The target is a Dabb family protein from Propionibacteriales.

Target sequence: MSMLAGPRVRHTVVFALRHPAGSAEEASFLEALATLAEIDGVEELQVAREVSPKNEYTHAVAMEFADEQAYRTYDADPRHQGFVTERWDAEVSAFLEVDTVALEG

Starting minibinder: DEYRREIRALEAAGLEVVARIAAEGGSDAAILRAADFYEEATRLLREILARFGDPPEAREEILAQIRRAQNWAYFYRRRLVRRGVLPPR

Predicted structure:
């Protein structure tokens, strides 16, 4: 088991979609979300199902950045901003963002 | 069931505000209106909680809507802070 090391940032969002489970629209959204892995600085991007019965979320996306600057560069990247404006804003019904750093930092 | 109608009206208004972000090309003005909308929606949802939240089922539903509105308000405000349009809180 490993801990986050040094200046690394882990960016995690649990979310639910307005699209029905199993729909073509759901699949299209998840495919578009996965393309964010292509943005420079994004590391270890994973999209997964959220399965806890204790919350309303259905999916999670997680990614890591070498440091805060890499995270900020990603945040400002036009491909990320375009995804947010074109897909995220309209298609996500609920979410919770969990950004984590090393315990010793 | 009156609180559910009020919540649905807020959700419909939110979808309209959000749709204008894409329609205006992700403009700062459209994002600011969305941030302002969800900050106001949070306040209105707290009023709904005070008026209708005594039954546990209603309370839980309204609290969930408050959490959603707060997350959207934070999301849009932070987007503008990162663009230099608004100061950090």
């Amino acid at each position: 088991m490993s801990m986050l090391a040094g200046p690394r940032v882990r960016h995690t969002v649990v979310f639910a979609l307005r699209h029905p489970a199993g729909s073509a629209e759901e699949a299209s959204f998840l495919e578009a979300l996965a393309t964010l892995a292509e943005i420079d600085g994004v590391e270890e991007l994973q999209v997964a199902r959220e399965v806890s019965p204790k919350n309303e979320y259905t999916h999670a996306v997680a990614m890591e950045f070498a440091d805060e600057q890499a995270y900020r560069t990603y945040d400002a990247d036009p491909r990320h901003q375009g995804f947010v404006t074109e897909r995220w804003d309209a298609e996500v019904s609920a979410f919770l963002e969990v950004d984590t750093v090393a315990l010793e930092g | 069931d009156e609180y559910r109608r009020e919540i649905r009206a807020l959700e419909a208004a939110g979808l309209e505000v959000v749709a204008r972000i894409a329609a205006e090309g992700g403009s700062d003005a459209a994002i600011l209106r969305a941030a302002d909308f969800y900050e106001e929606a949070t306040r209105l949802l707290r009023e709904i909680l005070a008026r209708f939240g005594d039954p546990p089922e209603a309370r839980e539903e309204i609290l969930a809507q408050i959490r959603r509105a707060q997350n959207w308000a934070y999301f849009y405000r932070r987007r503008l802070v990162r663009r230099g349009v608004l100061p950090p809180r």

None of these binders has been made or tested, so the structures and binding effects are all predictions.

The first candidate carries Asn71Asp, in the binder's third helix, and computed binding goes down sharply. Asn71 packs against the target's Phe95 and hydrogen-bonds to its backbone, whereas the mutant cannot be docked with confidence. Aspartate has a similar shape but no amide NH₂, so the likely problem is a missing hydrogen-bond donor.

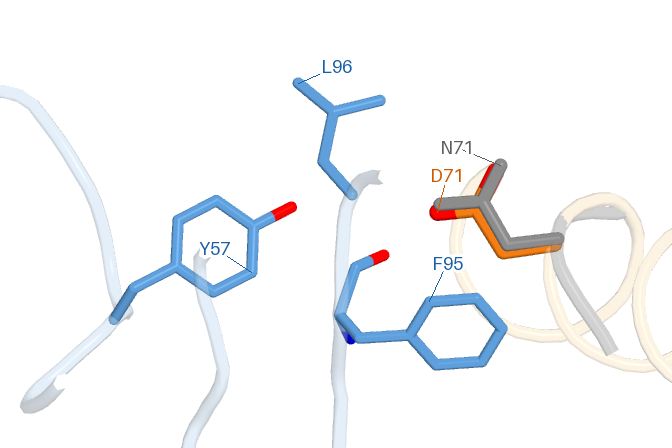
Asn71Asp is overlaid on the earlier pose near target Tyr57, Phe95 and Leu96, with the old side chain gray, the new one orange and target residues blue. Each close-up shows one of several predicted models, with close polar atoms joined by dashes; some don't hold up in repeat predictions, and the text doesn't count them.

With Leu15Asn and Arg78Lys together, predicted binding is greatly reduced. Leu15, in the first helix, lies against the target's Arg18, and Arg78, in the third, forms a salt bridge with target Glu97. Asparagine is more polar than leucine and lysine is shorter than arginine, but with no reliable pose, neither can be singled out.

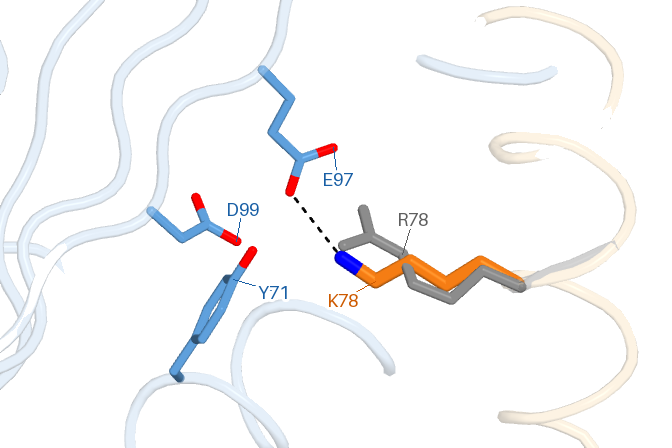
Arg78Lys is shown with target Tyr71, Glu97 and Asp99.

Ala22Arg, in the first helix, is predicted to strengthen binding. The alanine only grazes target Thr85, while arginine reaches Glu86, packing against it and forming a salt bridge. Pairing with this helical acid probably explains the gain, and the candidate becomes the running best.

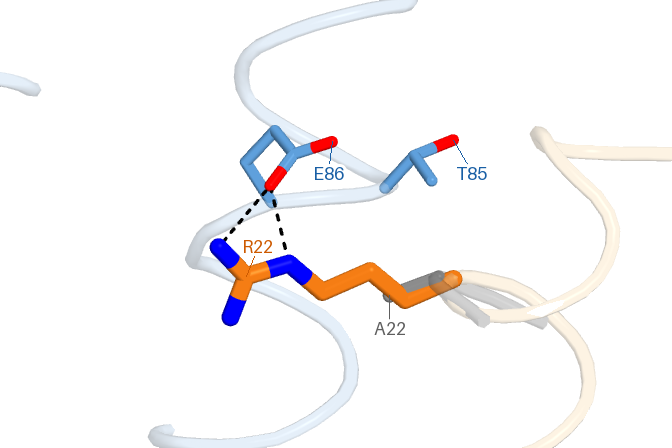
Ala22Arg is shown with target Thr85 and Glu86.

Combining Asn71Gly and Trp72Tyr makes the binder far less likely to bind, by the model. In the running best, Asn71 holds the backbone of target Phe95, and Trp72 rests against Trp88, Val92 and Phe95. The mutant has no dependable pose. Glycine removes the amide and can loosen a helix, and tyrosine covers less hydrophobic surface, so either could be responsible.

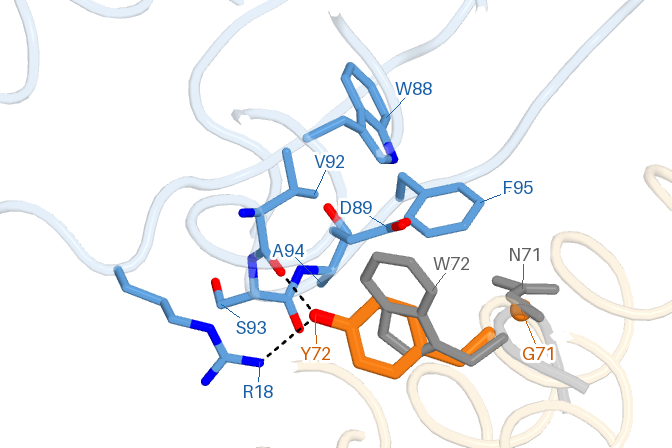
Trp72Tyr and Asn71Gly are shown with target residues including Trp88, Val92 and Phe95.

For Glu11Arg, in the first helix, computed binding drops steeply. Glu11 pairs with target Arg18 in the starting design but has no stable contact in the running best, and the mutant cannot be placed reliably. Repulsion from that target arginine is plausible, though the contacts do not establish it.

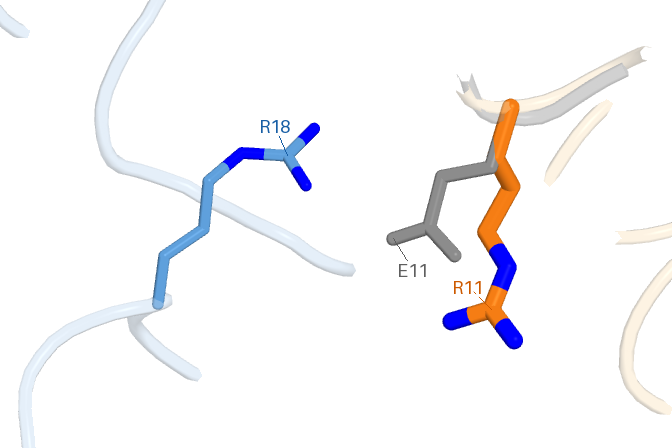
Glu11Arg is shown with target Arg18.

The next candidate pairs Arg68Val with Phe75Trp, both in the third helix, and predicted binding is reduced. Arg68 makes a salt bridge with target Glu56 and packs on Ala94; valine merely brushes Ser93 and Ala94. Trp75 keeps the phenylalanine's contacts with target Val84, Trp88 and Phe95 and adds a hydrogen bond to Asp89, while binder Arg79 gains one to Thr85. The lost salt bridge may outweigh these additions, or the larger ring may itself be a liability.

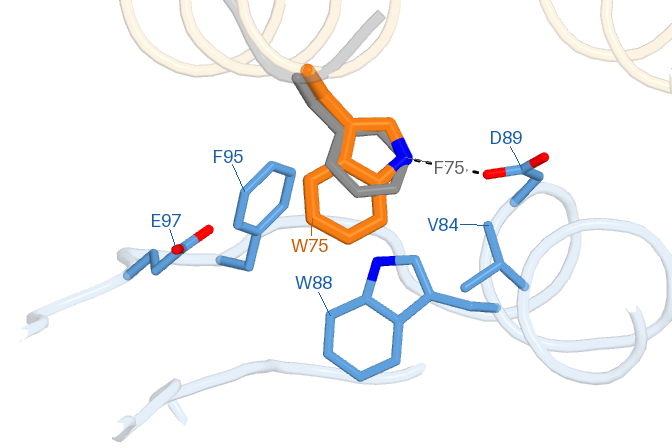
Phe75Trp is shown with target Val84, Trp88, Asp89, Phe95 and Glu97.

Ile21Leu, in the first helix, leaves predicted binding essentially unchanged. Both isomers only skim target Thr85 and Asp89, so their shape seems to matter little. Binder Val18 picks up a contact with target Ala90, to no evident benefit, and the mutation is not kept.

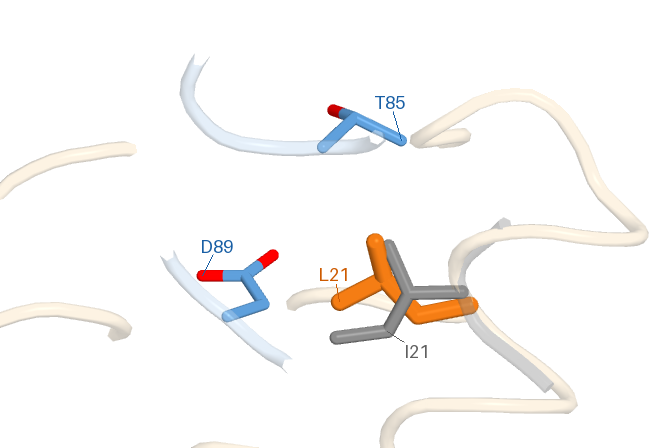
Ile21Leu is shown with target Thr85 and Asp89.

When Phe75Trp is combined with Arg83Ile, computed binding goes down. Tryptophan again keeps the hydrophobic contacts and hydrogen-bonds to target Asp89. Isoleucine, late in the third helix, cannot reproduce Arg83's hydrogen bond to target Gln81 and makes no lasting contact. Binder Arg82 is no longer close to the like-charged target Arg72, but that relief evidently falls short. Either mutation could account for the decline.

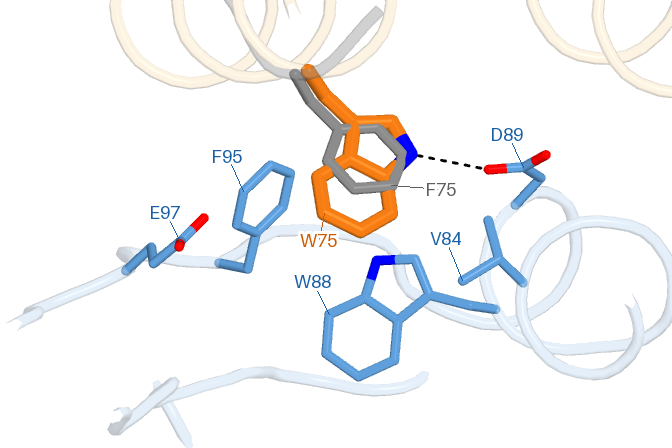
Phe75Trp is shown in this candidate with target Val84, Trp88, Asp89, Phe95 and Glu97.

On its own, Phe75Tyr is predicted to weaken binding. The tyrosine hydrogen-bonds to target Asp89 and still meets Trp88 and Phe95, but loses Val84. Asp89 already engages binder Tyr76 and Arg79 in the starting design, so another partner may not repay the cost of accommodating a larger ring.

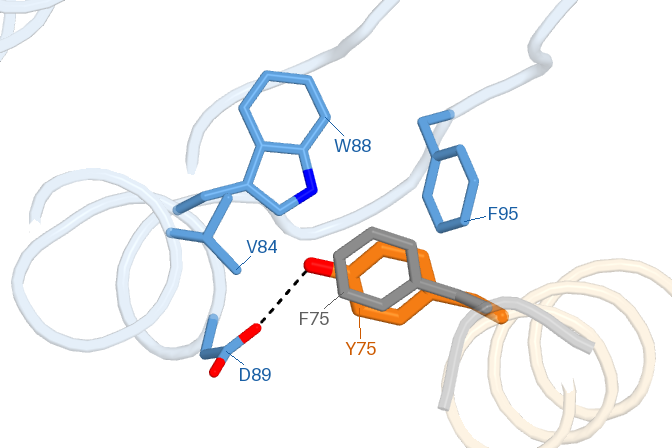
Phe75Tyr is shown with target Val84, Trp88, Asp89 and Phe95.

With Val18Arg, in the first helix, predicted binding is improved. Valine simply packs against target Asp89. Arginine keeps that contact and hydrogen-bonds to the backbone of Asp89 and Val92, where a helix gives way to a loop. Exposed carbonyls at a helix end suit a long, positive donor, which probably explains the gain. The running best now carries Val18Arg and Ala22Arg.

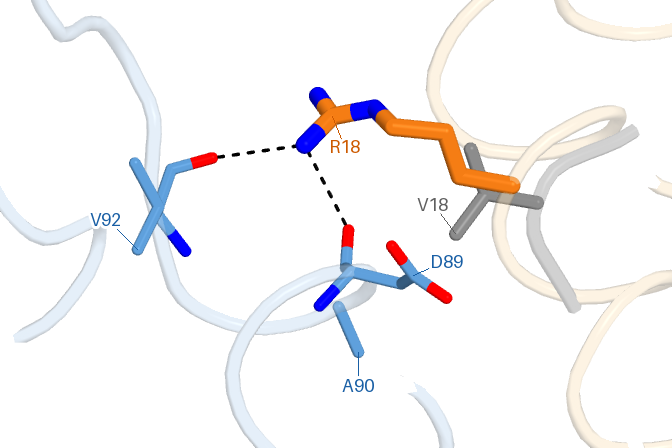
Val18Arg is shown with target Asp89, Ala90 and Val92.

Asn71Asp is tried again on this background, and computed binding goes down. This time there is a pose to inspect: aspartate still packs against target Phe95, but the backbone hydrogen bond is gone. That supports the idea that this strand needs a donor from the binder.

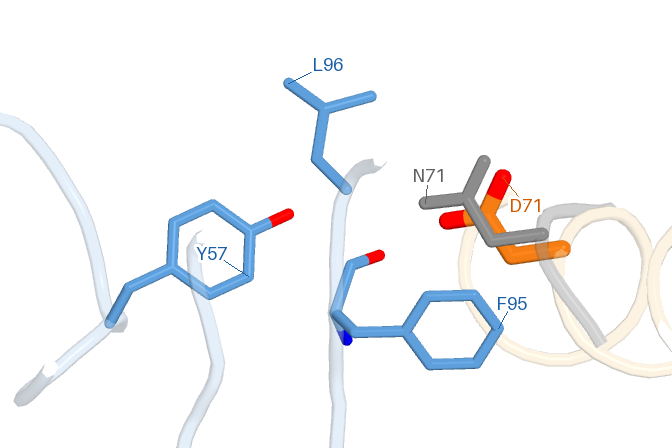
Asn71Asp is shown with target Tyr57, Phe95 and Leu96.

A candidate with Ile21Glu and Ala64Lys is less likely to bind, by the model. Glu21 turns a glancing contact into a hydrogen bond with target Thr85, but puts negative charge beside Asp89. Lys64, in the third helix, packs against target Glu56, which alanine hardly reaches, yet forms no salt bridge. Repulsion from Asp89 is a reasonable suspect, although the mutations are not tested separately.

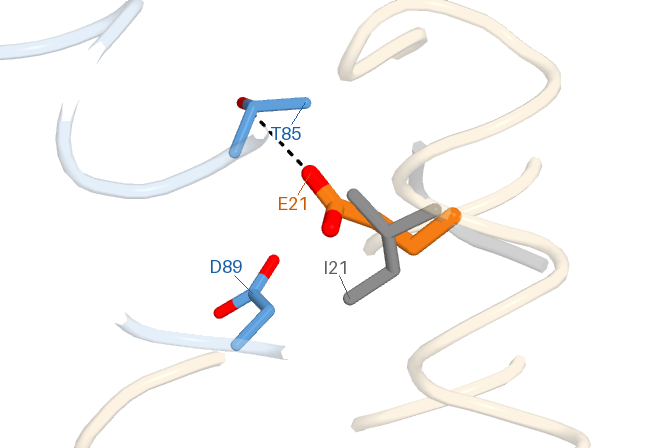
Ile21Glu is shown with target Thr85 and Asp89.

For Ile21Val together with Phe75Ser, computed binding goes up. Val21 touches target Thr85 and Asp89 as lightly as isoleucine does. Ser75 keeps Phe95 but gives up Val84 and Trp88, and binder Arg79 also loses Val84. Meanwhile, new packing appears between binder Arg22 and target Thr85, binder Trp72 and target Asp89, and binder Arg82 and target Tyr71. Smaller side chains may let the helices settle more snugly, though neither mutation can take sole credit. Both join the running best.

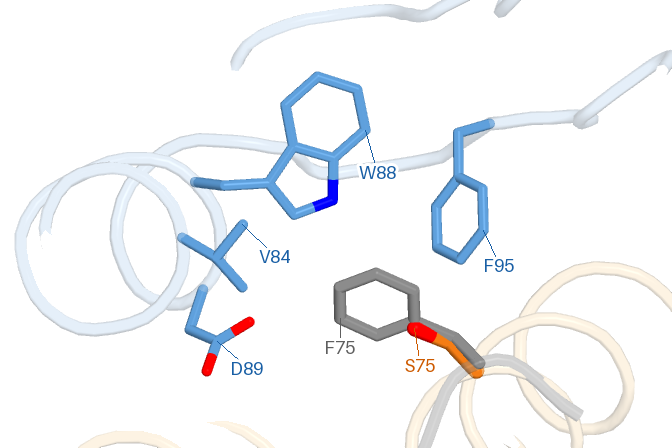
Phe75Ser is shown with target Val84, Trp88, Asp89 and Phe95.

Arg68Tyr is predicted to weaken binding. The ring packs against target Tyr57 and Ala94, but the salt bridge to Glu56 disappears. Binder Arg82 also moves away from target Tyr71 and Arg72, losing both packing and a like-charge neighbor. Aromatic contact seems a poor substitute for the charge pair.

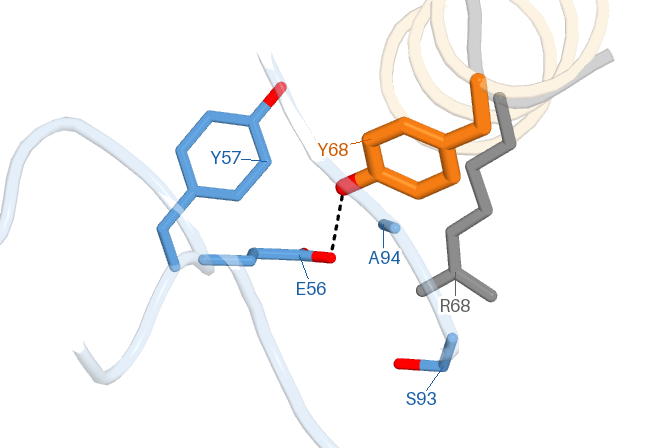
Arg68Tyr is shown with target Glu56, Tyr57, Ser93 and Ala94.

Under Arg68Lys, predicted binding is reduced. Lysine retains the positive charge and the packing on target Ala94, yet it does not bridge to Glu56. Valine and tyrosine lose the same interaction, which suggests that this loop calls for arginine's reach and broad guanidinium group.

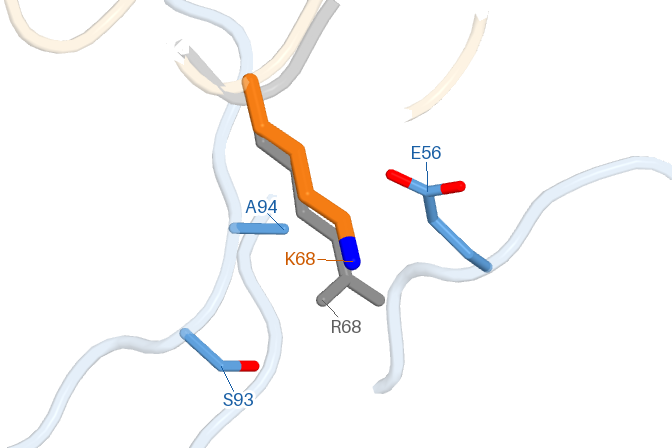
Arg68Lys is shown with target Glu56, Ser93 and Ala94.

With Leu15Ala, computed binding goes down. Leucine packs against the target's Arg18, which alanine scarcely reaches. The binder's own Arg18 now sits close to that target arginine and loses its hydrogen bond to the Val92 backbone. Leucine may therefore act as both a packing partner and a spacer between positive charges.

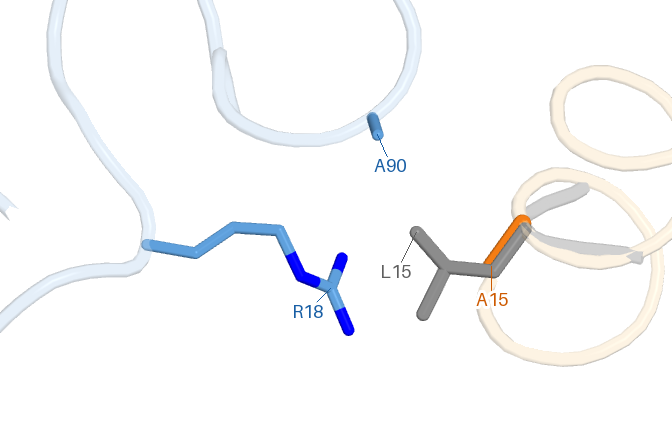
Leu15Ala is shown with target Arg18 and Ala90.

The best design overall carries Val18Arg, Ile21Val, Ala22Arg and Phe75Ser. Its interface is modelled with confidence, and its predicted binding is greatly improved over the start.

Final sequence: DEYRREIRALEAAGLEVRARVRAEGGSDAAILRAADFYEEATRLLREILARFGDPPEAREEILAQIRRAQNWAYSYRRRLVRRGVLPPR

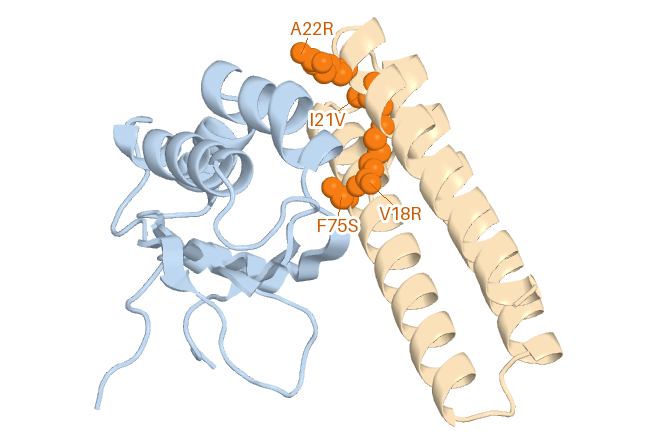
The final complex has the target in pale blue, the binder in pale orange and the side chains that differ from the start as orange spheres.

Against this target, the predictions favor a compact hydrophobic center surrounded by arginines. In the center, binder Trp72 covers target Trp88, Asp89, Val92 and Phe95, and binder Asn71 supplies an amide to the Phe95 backbone. Leu15 provides nonpolar bulk against the target's Arg18. Position 75 does not need a ring: serine is favored there, at least alongside Val21.

Around that center, binder Arg22 pairs with target Glu86, Arg68 with Glu56, Arg78 with Glu97 and Asp99, Arg79 with Asp89, and Arg82 with Asp75. Binder Tyr76 hydrogen-bonds to target Asp89, and binder Arg18 to the backbone of Asp89 and Val92. Arg18, Arg22 and Arg68 have the best support, since single mutations test them.

The predictions argue against aspartate at binder position 71, arginine at 11, alanine at 15, lysine or tyrosine at 68, and tyrosine at 75. Tryptophan at 75 and glutamate at 21 also look unfavorable, though both appear only alongside other mutations.